# Mutating a nanobody against a Bacteroidales protein

The starting design was a nanobody that rested on its target through both its CDR loops and its framework. The target was a large polyvalent protein-associated domain-containing protein from Bacteroidales, possibly just one domain of it.

Target sequence: MRINKEEIPRGDTPEEIKKRSDIIWSFYQEWKTENPNQRVYNHRLKDYINVRKISIDETARHASKKYLSTLAVLQLDAILACAKLIKTGKTEKRANQQEFKAMLVMLYECPGIGTVKLLVGIRHKTLLKVQYCITALEVE

Starting nanobody: EVQLVESGGGQVETGGSLRLSCQASGSISSIEFMAWFRQRPGKEREFVATIGIKDGIATYGSSVKGRFTISRDNAKSTVYLQMNSLKPEDTAVYYCYASLLLGGSWGQGTQVTVSS

In silico complex, binder last:
């Protein structure tokens, strides 16, 4: 099923948030069929950003809470390829981040949406860069 | 400030080839990489290819790998997208993007139509 911007609910009811979560989940399943290596090269990092199960789970959970964040997820390729590293931070103890030794904070100016924040985890031992979540920043 | 102008779009039959060009002007020394994206009917803008301006490293979306080639001519401040073995699903508006140290710049787009 192709996802249209007009099909994404704008409100904050639990039903609307769940529908946005389902939309994000479906988008990633289709994206994976078109992207079998499940990764996108980022020139600023000079490395690939990988999409894994945690990427989908965390993005569906967090981005679904806001219309603009859900809309941003539909531009996943652009975000992963073009986002720019702002800082490297520590993982958050209260979040599902135990597999990561560090968290990269990256920003992308998304046409039609504004500033999008991309979090990328660096895994212990392998140092693999894994997309964690995507959110649109609220300032316009 | 960087301005991007795409050219080379048009109509072609399945299996055909086209070459897109994107010429940059303005503050071009600040460009880190350039890219092609496309917006197919009913879909959001999606990644096609990137090329680092200084290092020449190119990457491709899985749907175009092996068929499309991105290249650069730094003397002309121009990036090319050679599109071979075109399919109807390649029909889209193709956008040039330049990543700057702060922010980025988009071209206006050029239409590519692949008929069966």
């Amino acid at each position: 099923m192709r996802i249209n911007k007009e099909e994404i609910p704008r409100g904050d009811t639990p039903e609307e948030i769940k529908k946005r979560s389902d939309i994000i989940w479906s988008f990633y399943q289709e994206w994976k069929t078109e992207n079998p290596n499940q990764r996108v090269y980022n020139h600023r990092l000079k490395d690939y950003i990988n999409v894994r199960k945690i990427s989908i789970d965390e993005t569906a959970r967090h981005a679904s809470k806001k219309y603009l964040s859900t809309l941003a997820v539909l531009q996943l390729d652009a975000i992963l390829a073009c986002a720019k590293l702002i800082k490297t931070g520590k993982t958050e103890k209260r979040a599902n981040q135990q597999e990561f030794k560090a968290m990269l904070v990256m920003l992308y100016e998304c046409p039609g949406i504004g500033t999008v924040k991309l979090l990328v985890g660096i895994r212990h031992k392998t140092l693999l860069k894994v997309q964690y979540c995507i959110t649109a920043l609220e300032v316009e | 400030e960087v301005q991007l102008v795409e050219s080379g779009g048009g109509q072609v039959e399945t299996g055909g080839s086209l070459r897109l060009s994107c010429q940059a002007s303005g503050s071009i020394s600040s460009i880190e990489f350039m890219a092609w994206f496309r917006q197919r009917p009913g879909k959001e803008r999606e990644f096609v290819a990137t090329i680092g301006i200084k290092d020449g490293i190119a990457t491709y979306g899985s749907s175009v790998k092996g068929r499309f080639t991105i290249s650069r001519d730094n003397a002309k401040s121009t990036v090319y997208l050679q599109m071979n073995s075109l399919k109807p699903e390649d029909t889209a508006v193709y956008y040039c993007y330049a990543s700057l140290l702060l922010g980025g710049s988009w071209g206006q787009g050029t239409q590519v139509t692949v008929s069966s």

Numbering runs sequentially along each chain and follows no antibody scheme. All structures and outcomes here were computed from models of the interface, not measured.

In CDR1, Glu32 formed a salt bridge with target Arg44, while Phe33 lay against target His43 and Cys82. In CDR2, Thr50 hydrogen-bonded to that same histidine, and Ile57 and Thr59 leaned on target Tyr41. The CDR3 backbone hydrogen-bonded to target Lys84, and the framework aromatics Phe37, Phe47 and Trp106 covered target Asp77, Ala78, Cys82 and Pro111.

## 1. G52Y

G52Y in CDR2 gave a large predicted loss. Binder Gly52 had only grazed target His43, and with tyrosine there the nanobody could not be placed reliably. A bulky ring may have had no room beside the histidine. The starting design remained the running best.

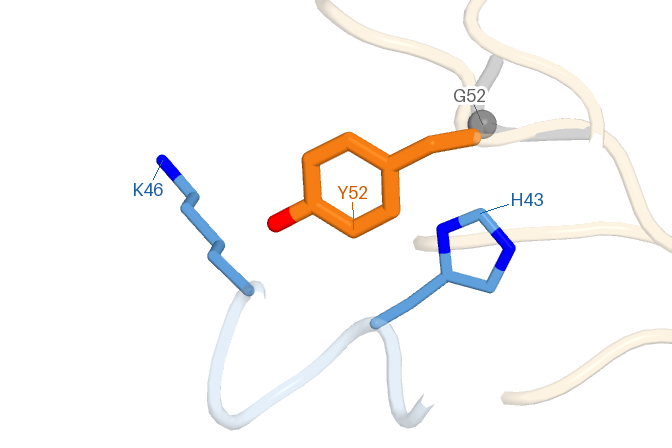
G52Y overlaid on the earlier pose, with the old residue in gray, the new side chain in orange, and target His43 and Lys46 in blue. Only one of the repeated predictions is pictured each time, with dashes for its possible hydrogen bonds; some don't hold up in repeat predictions, and the text doesn't count them.

## 2. G52Q and T59I

With G52Q and T59I together, the modelled interface deteriorated sharply. Glutamine added bulk near target His43, while isoleucine removed the hydroxyl from a residue resting on target Tyr41. No dependable pose emerged, and the two CDR2 mutations could not be judged separately.

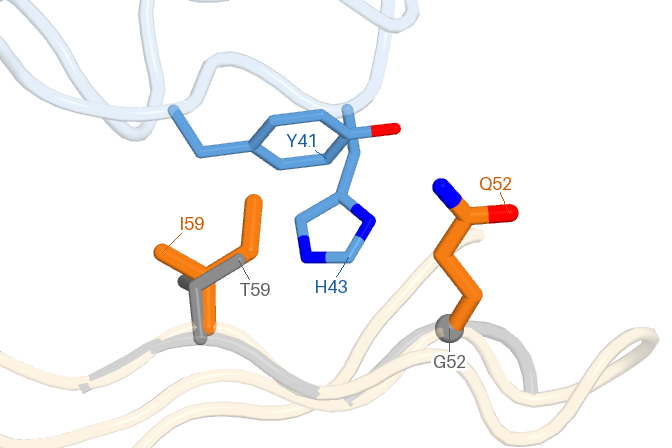
G52Q and T59I overlaid on the earlier pose, with target Tyr41 and His43.

## 3. T50H

T50H produced a predicted loss. Binder Thr50 had both touched and hydrogen-bonded to target His43, whereas the variant's placement was uncertain. A rigid imidazole perhaps fitted poorly against the target's own ring.

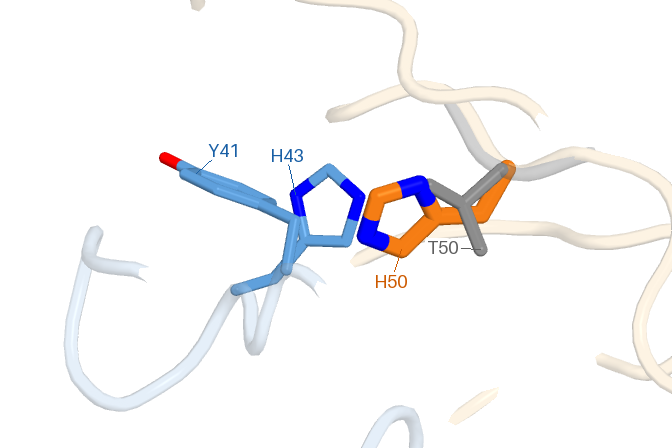
T50H superimposed on the earlier pose, beside target Tyr41 and His43.

## 4. T50L

T50L left the modelled interface about as good as before. Leucine stayed against target His43 without the hydrogen bond, which binder Thr59 now supplied. Binder Ile57 also reached the histidine and Ser62 gained a backbone hydrogen bond to target Asp77, but CDR3 lost its bonds to target Lys84. These changes apparently cancelled out, and the mutation was not kept.

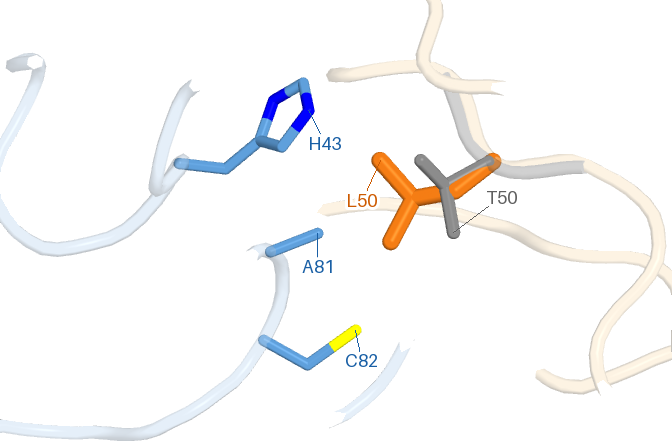
T50L with target His43, Ala81 and Cys82, the old binder overlaid on the new pose.

## 5. G52I and L101R

Pairing G52I with L101R led to a large predicted loss. Leu101 in CDR3 had brushed target Arg44 and Lys84, so arginine may have met charge repulsion, while isoleucine may have crowded target His43. Without a trustworthy pose, both explanations remained guesses.

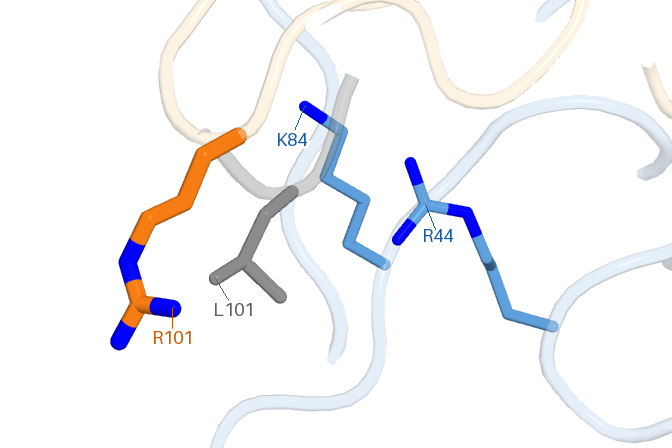
L101R near target Arg44 and Lys84.

## 6. G52L

The modelled interface deteriorated badly with G52L alone. Glycine's light touch on target His43 gave way to an unresolved arrangement. Since an aliphatic side chain fared like the aromatic one, the likely problem was bulk, or a backbone shape that needed glycine.

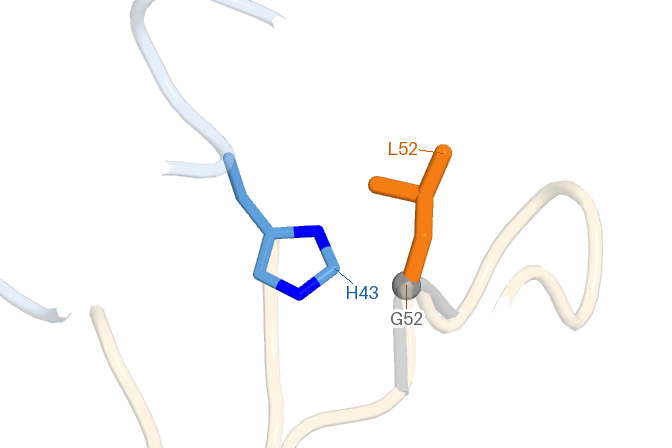
G52L overlaid on the earlier pose, next to target His43.

## 7. F33L, I57R and L100Q

Combining F33L, I57R and L100Q brought a large predicted loss. The original residues had served different parts of the target: Phe33 met His43 and Cys82, Ile57 met Tyr41, and Leu100 made a backbone hydrogen bond to Lys84. Reduced hydrophobic contact was a plausible cause, but the pose was too uncertain to confirm it or single out a mutation.

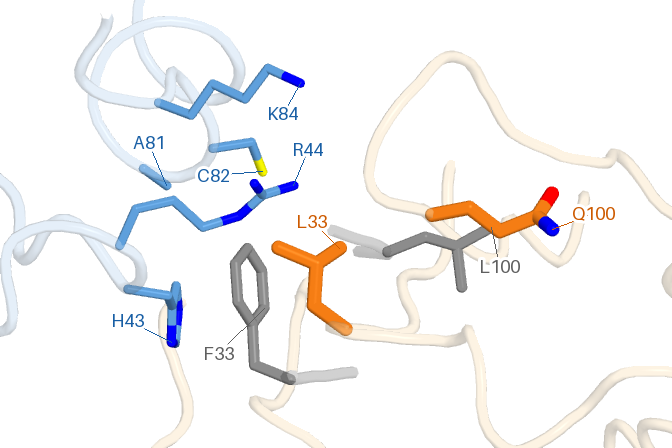
F33L and L100Q with target His43, Arg44, Ala81, Cys82 and Lys84.

## 8. E32Q, I51N and T59D

Under E32Q, I51N and T59D, the modelled interface deteriorated severely. The mutations removed the charge that had paired with target Arg44, made a residue at the edge of target His43 polar, and put an acid beside target Tyr41. Any of these could have contributed, and the model offered no firm placement.

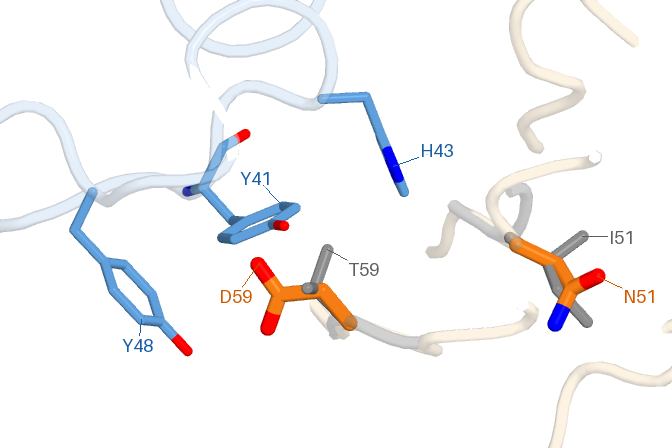
T59D and I51N superimposed on the earlier pose, with target Tyr41, His43 and Tyr48.

## 9. D55G

D55G came out as a predicted loss. Asp55 in CDR2 had made no consistent contact with the target, and the variant lacked a reliable pose, so contacts did not explain the result. An extra glycine may have loosened the loop.

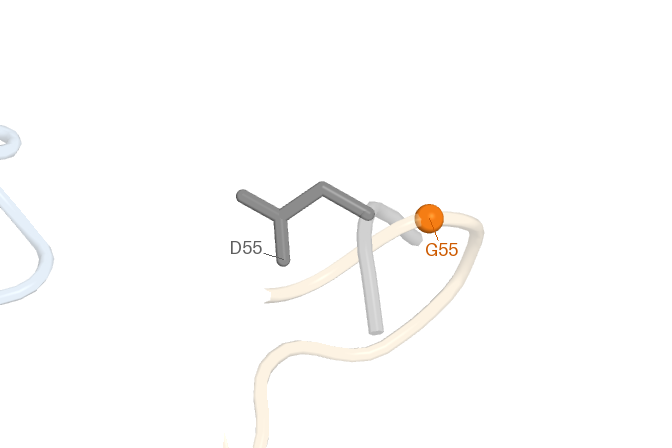
D55G overlaid on the earlier pose, with no target residue close enough to draw.

## 10. I57T

With I57T, the modelled interface deteriorated. Binder Ile57 had rested against target Tyr41, and the smaller, more polar threonine probably made a poorer partner for that aromatic side chain. The variant's own contacts could not be established.

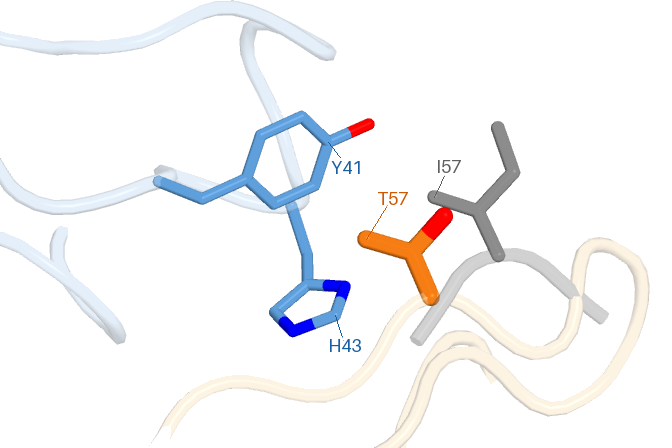
I57T beside target Tyr41 and His43.

## 11. F33L and I51L

A predicted loss followed F33L with I51L. Binder Phe33 had covered target His43 and Cys82, while binder Ile51 only skimmed the histidine. Both replacements stayed hydrophobic, yet the pose became uncertain, suggesting that shape mattered at one or both positions. The starting design was still the running best.

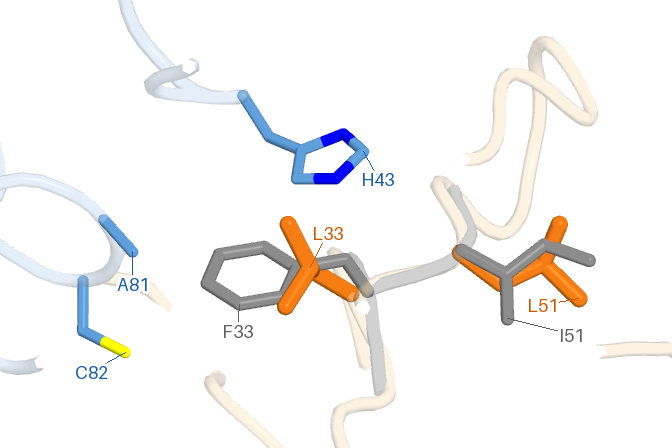
F33L and I51L overlaid on the earlier pose, with target His43, Ala81 and Cys82.

## 12. Y97S and S99D

With Y97S and S99D in CDR3, the modelled interface improved greatly. Binder Ser99 had scarcely reached target Lys84, whereas Asp99 formed a salt bridge with target Arg44. Binder Tyr97 had pressed against target Cys82, but serine made no lasting contact.

The nanobody also shifted. Its Phe37 moved from target Ala78 to Pro111, its Glu44 reached target Gly112, and its Thr50 met target Cys82, while CDR3 gave up its backbone bonds to target Lys84. Removing the tyrosine may have let it settle differently, and the acid suited a basic patch, but neither mutation was tested alone. Both were carried forward in the new running best.

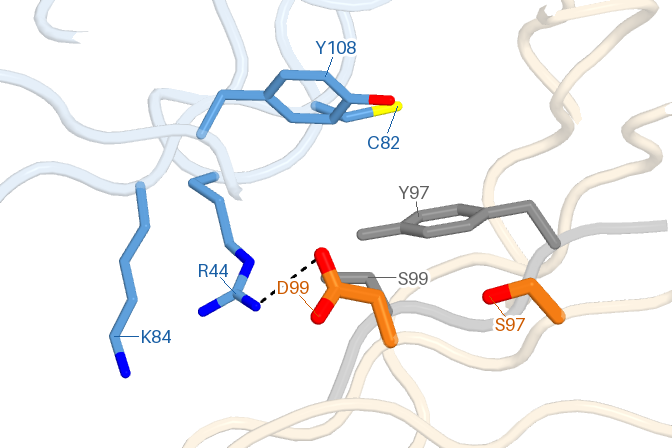
Y97S and S99D with target Arg44, Cys82, Lys84 and Tyr108.

## 13. G52S

G52S gave a predicted loss against the new running best. Serine hydrogen-bonded to target His43, which glycine had hardly reached, and binder Thr59 gained bonds to that histidine and the target Tyr41 backbone. However, framework Phe37, Glu44 and Arg45 lost contacts with target Pro111 and Gly112. The local bonds seemed to come at the cost of the fit elsewhere, and glycine stayed.

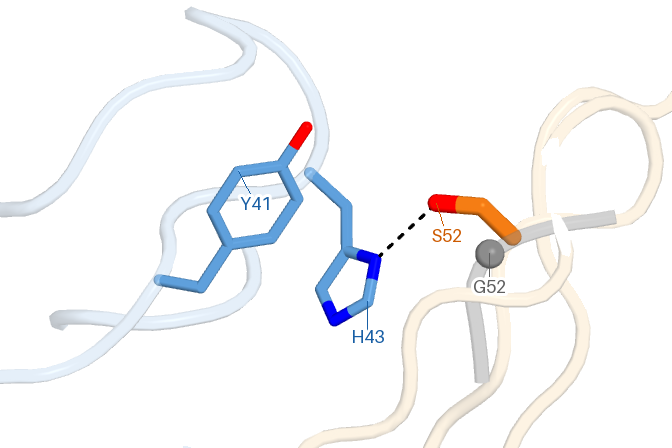
G52S near target Tyr41 and His43.

## 14. F33Q and G52Q

F33Q plus G52Q made the modelled interface deteriorate steeply. The binder lost its aromatic cover over target His43 and Cys82 and gained a long side chain where even serine had been unfavorable. No credible pose remained to distinguish the effects.

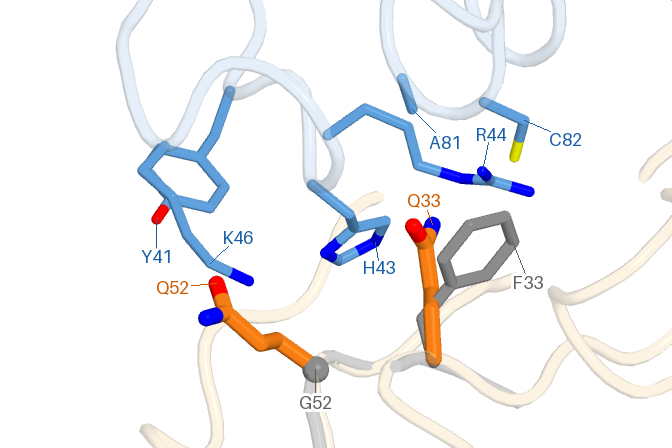
F33Q and G52Q overlaid on the earlier pose, with target residues including Tyr41, His43, Arg44 and Cys82.

## 15. T59V

T59V yielded a predicted gain. In the running best, binder Thr59 sat against target Ala81; valine kept that contact and added target Val40 and Tyr41. Swapping a hydroxyl for a methyl probably suited this nonpolar patch while adding little bulk. Framework Glu44 gained a salt bridge to target Lys5 and Ser62 met target Glu34, although Glu44 and Arg45 let go of target Gly112 and Pro111, respectively. This variant became the running best.

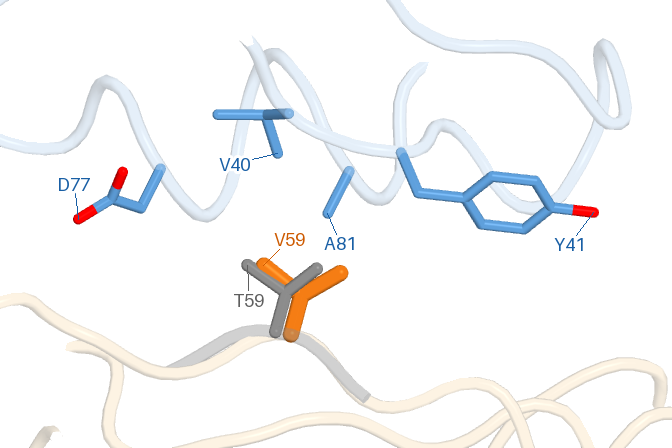
T59V among target Val40, Tyr41, Asp77 and Ala81.

## 16. F33A

The modelled interface deteriorated with F33A. Binder Phe33 had spanned target His43, Arg44 and Cys82, while alanine reached only the histidine. Framework Glu44 also lost its close fit against target Lys5. The ring's broad surface appeared useful, and phenylalanine was retained.

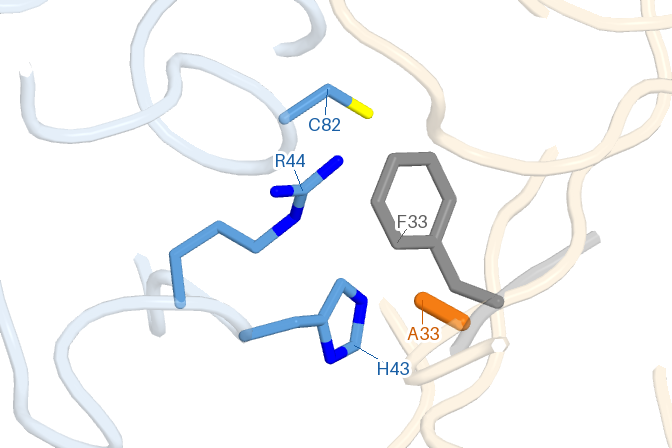
F33A with target His43, Arg44 and Cys82.

## 17. T50S, D99S and L102D

Together, T50S, D99S and L102D produced a predicted gain. Binder Ser50 kept the contact and hydrogen bond with target His43 but no longer reached target Cys82. Restoring binder Ser99 removed its salt bridge to target Arg44, which gained a backbone hydrogen bond from binder Leu100. Binder Asp102 lightly touched target Lys84, where leucine had had no stable partner.

Elsewhere, binder Arg45 regained target Pro111, and binder Val59 lost target Val40. Moving the negative charge along CDR3 may have preserved attraction to the basic patch, but no single mutation could be credited. All three were kept.

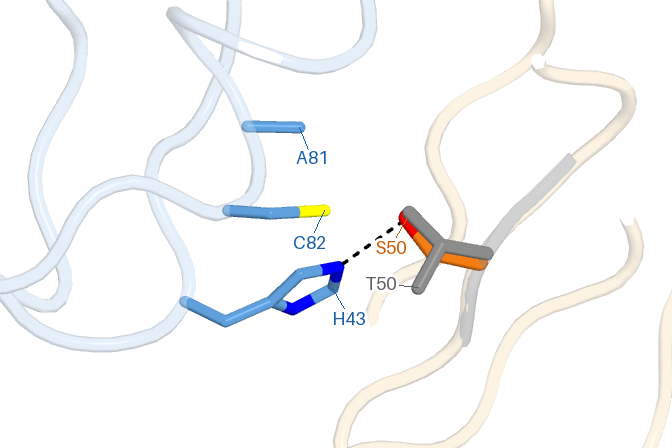
T50S beside target His43, Ala81 and Cys82.

## What this target wants from a binder

Variant 17 was the best overall, a large predicted gain over the start. It carried T50S, T59V, Y97S and L102D, and its interface was modelled with confidence.

Final nanobody: EVQLVESGGGQVETGGSLRLSCQASGSISSIEFMAWFRQRPGKEREFVASIGIKDGIAVYGSSVKGRFTISRDNAKSTVYLQMNSLKPEDTAVYYCSASLLDGGSWGQGTQVTVSS

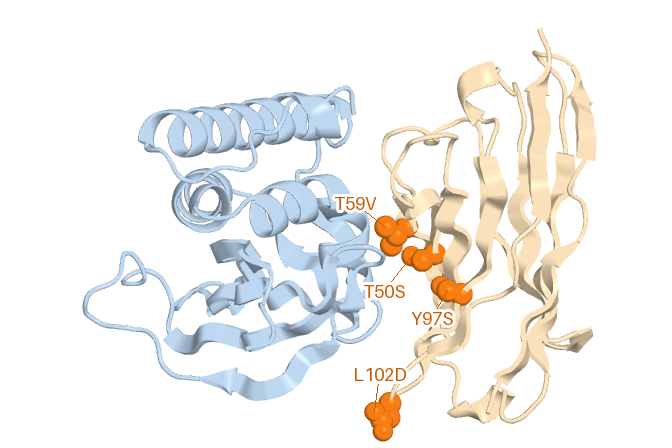
The whole final complex, with the target in pale blue, the binder in pale orange, and side chains that differ from the start as orange spheres.

The predictions favored a close fit around target Tyr41, His43 and Arg44. On the binder, that meant aromatic Phe33 over the histidine, hydrophobic Ile57 against the tyrosine, and valine at 59 between target Tyr41 and Ala81. A small hydroxyl side chain suited binder position 50, though leucine was tolerated.

Target Arg44 and Lys84 were met by the binder's acidic Glu32 and its CDR3 backbone. The favored designs all combined Ser97 with an aspartate in CDR3, but a salt bridge from position 99 was dispensable. Framework Phe37, Phe47, Arg45 and Trp106 extended the interface over target Asp77, Ala78 and Pro111, while framework Glu44 paired with target Lys5.

Above all, the predictions favored keeping binder Gly52, since every variant that replaced it lost ground. They also argued against histidine at 50, glycine at 55, threonine at 57 and removal of the Phe33 ring, and against accepting a new hydrogen bond without checking what happened to the framework contacts.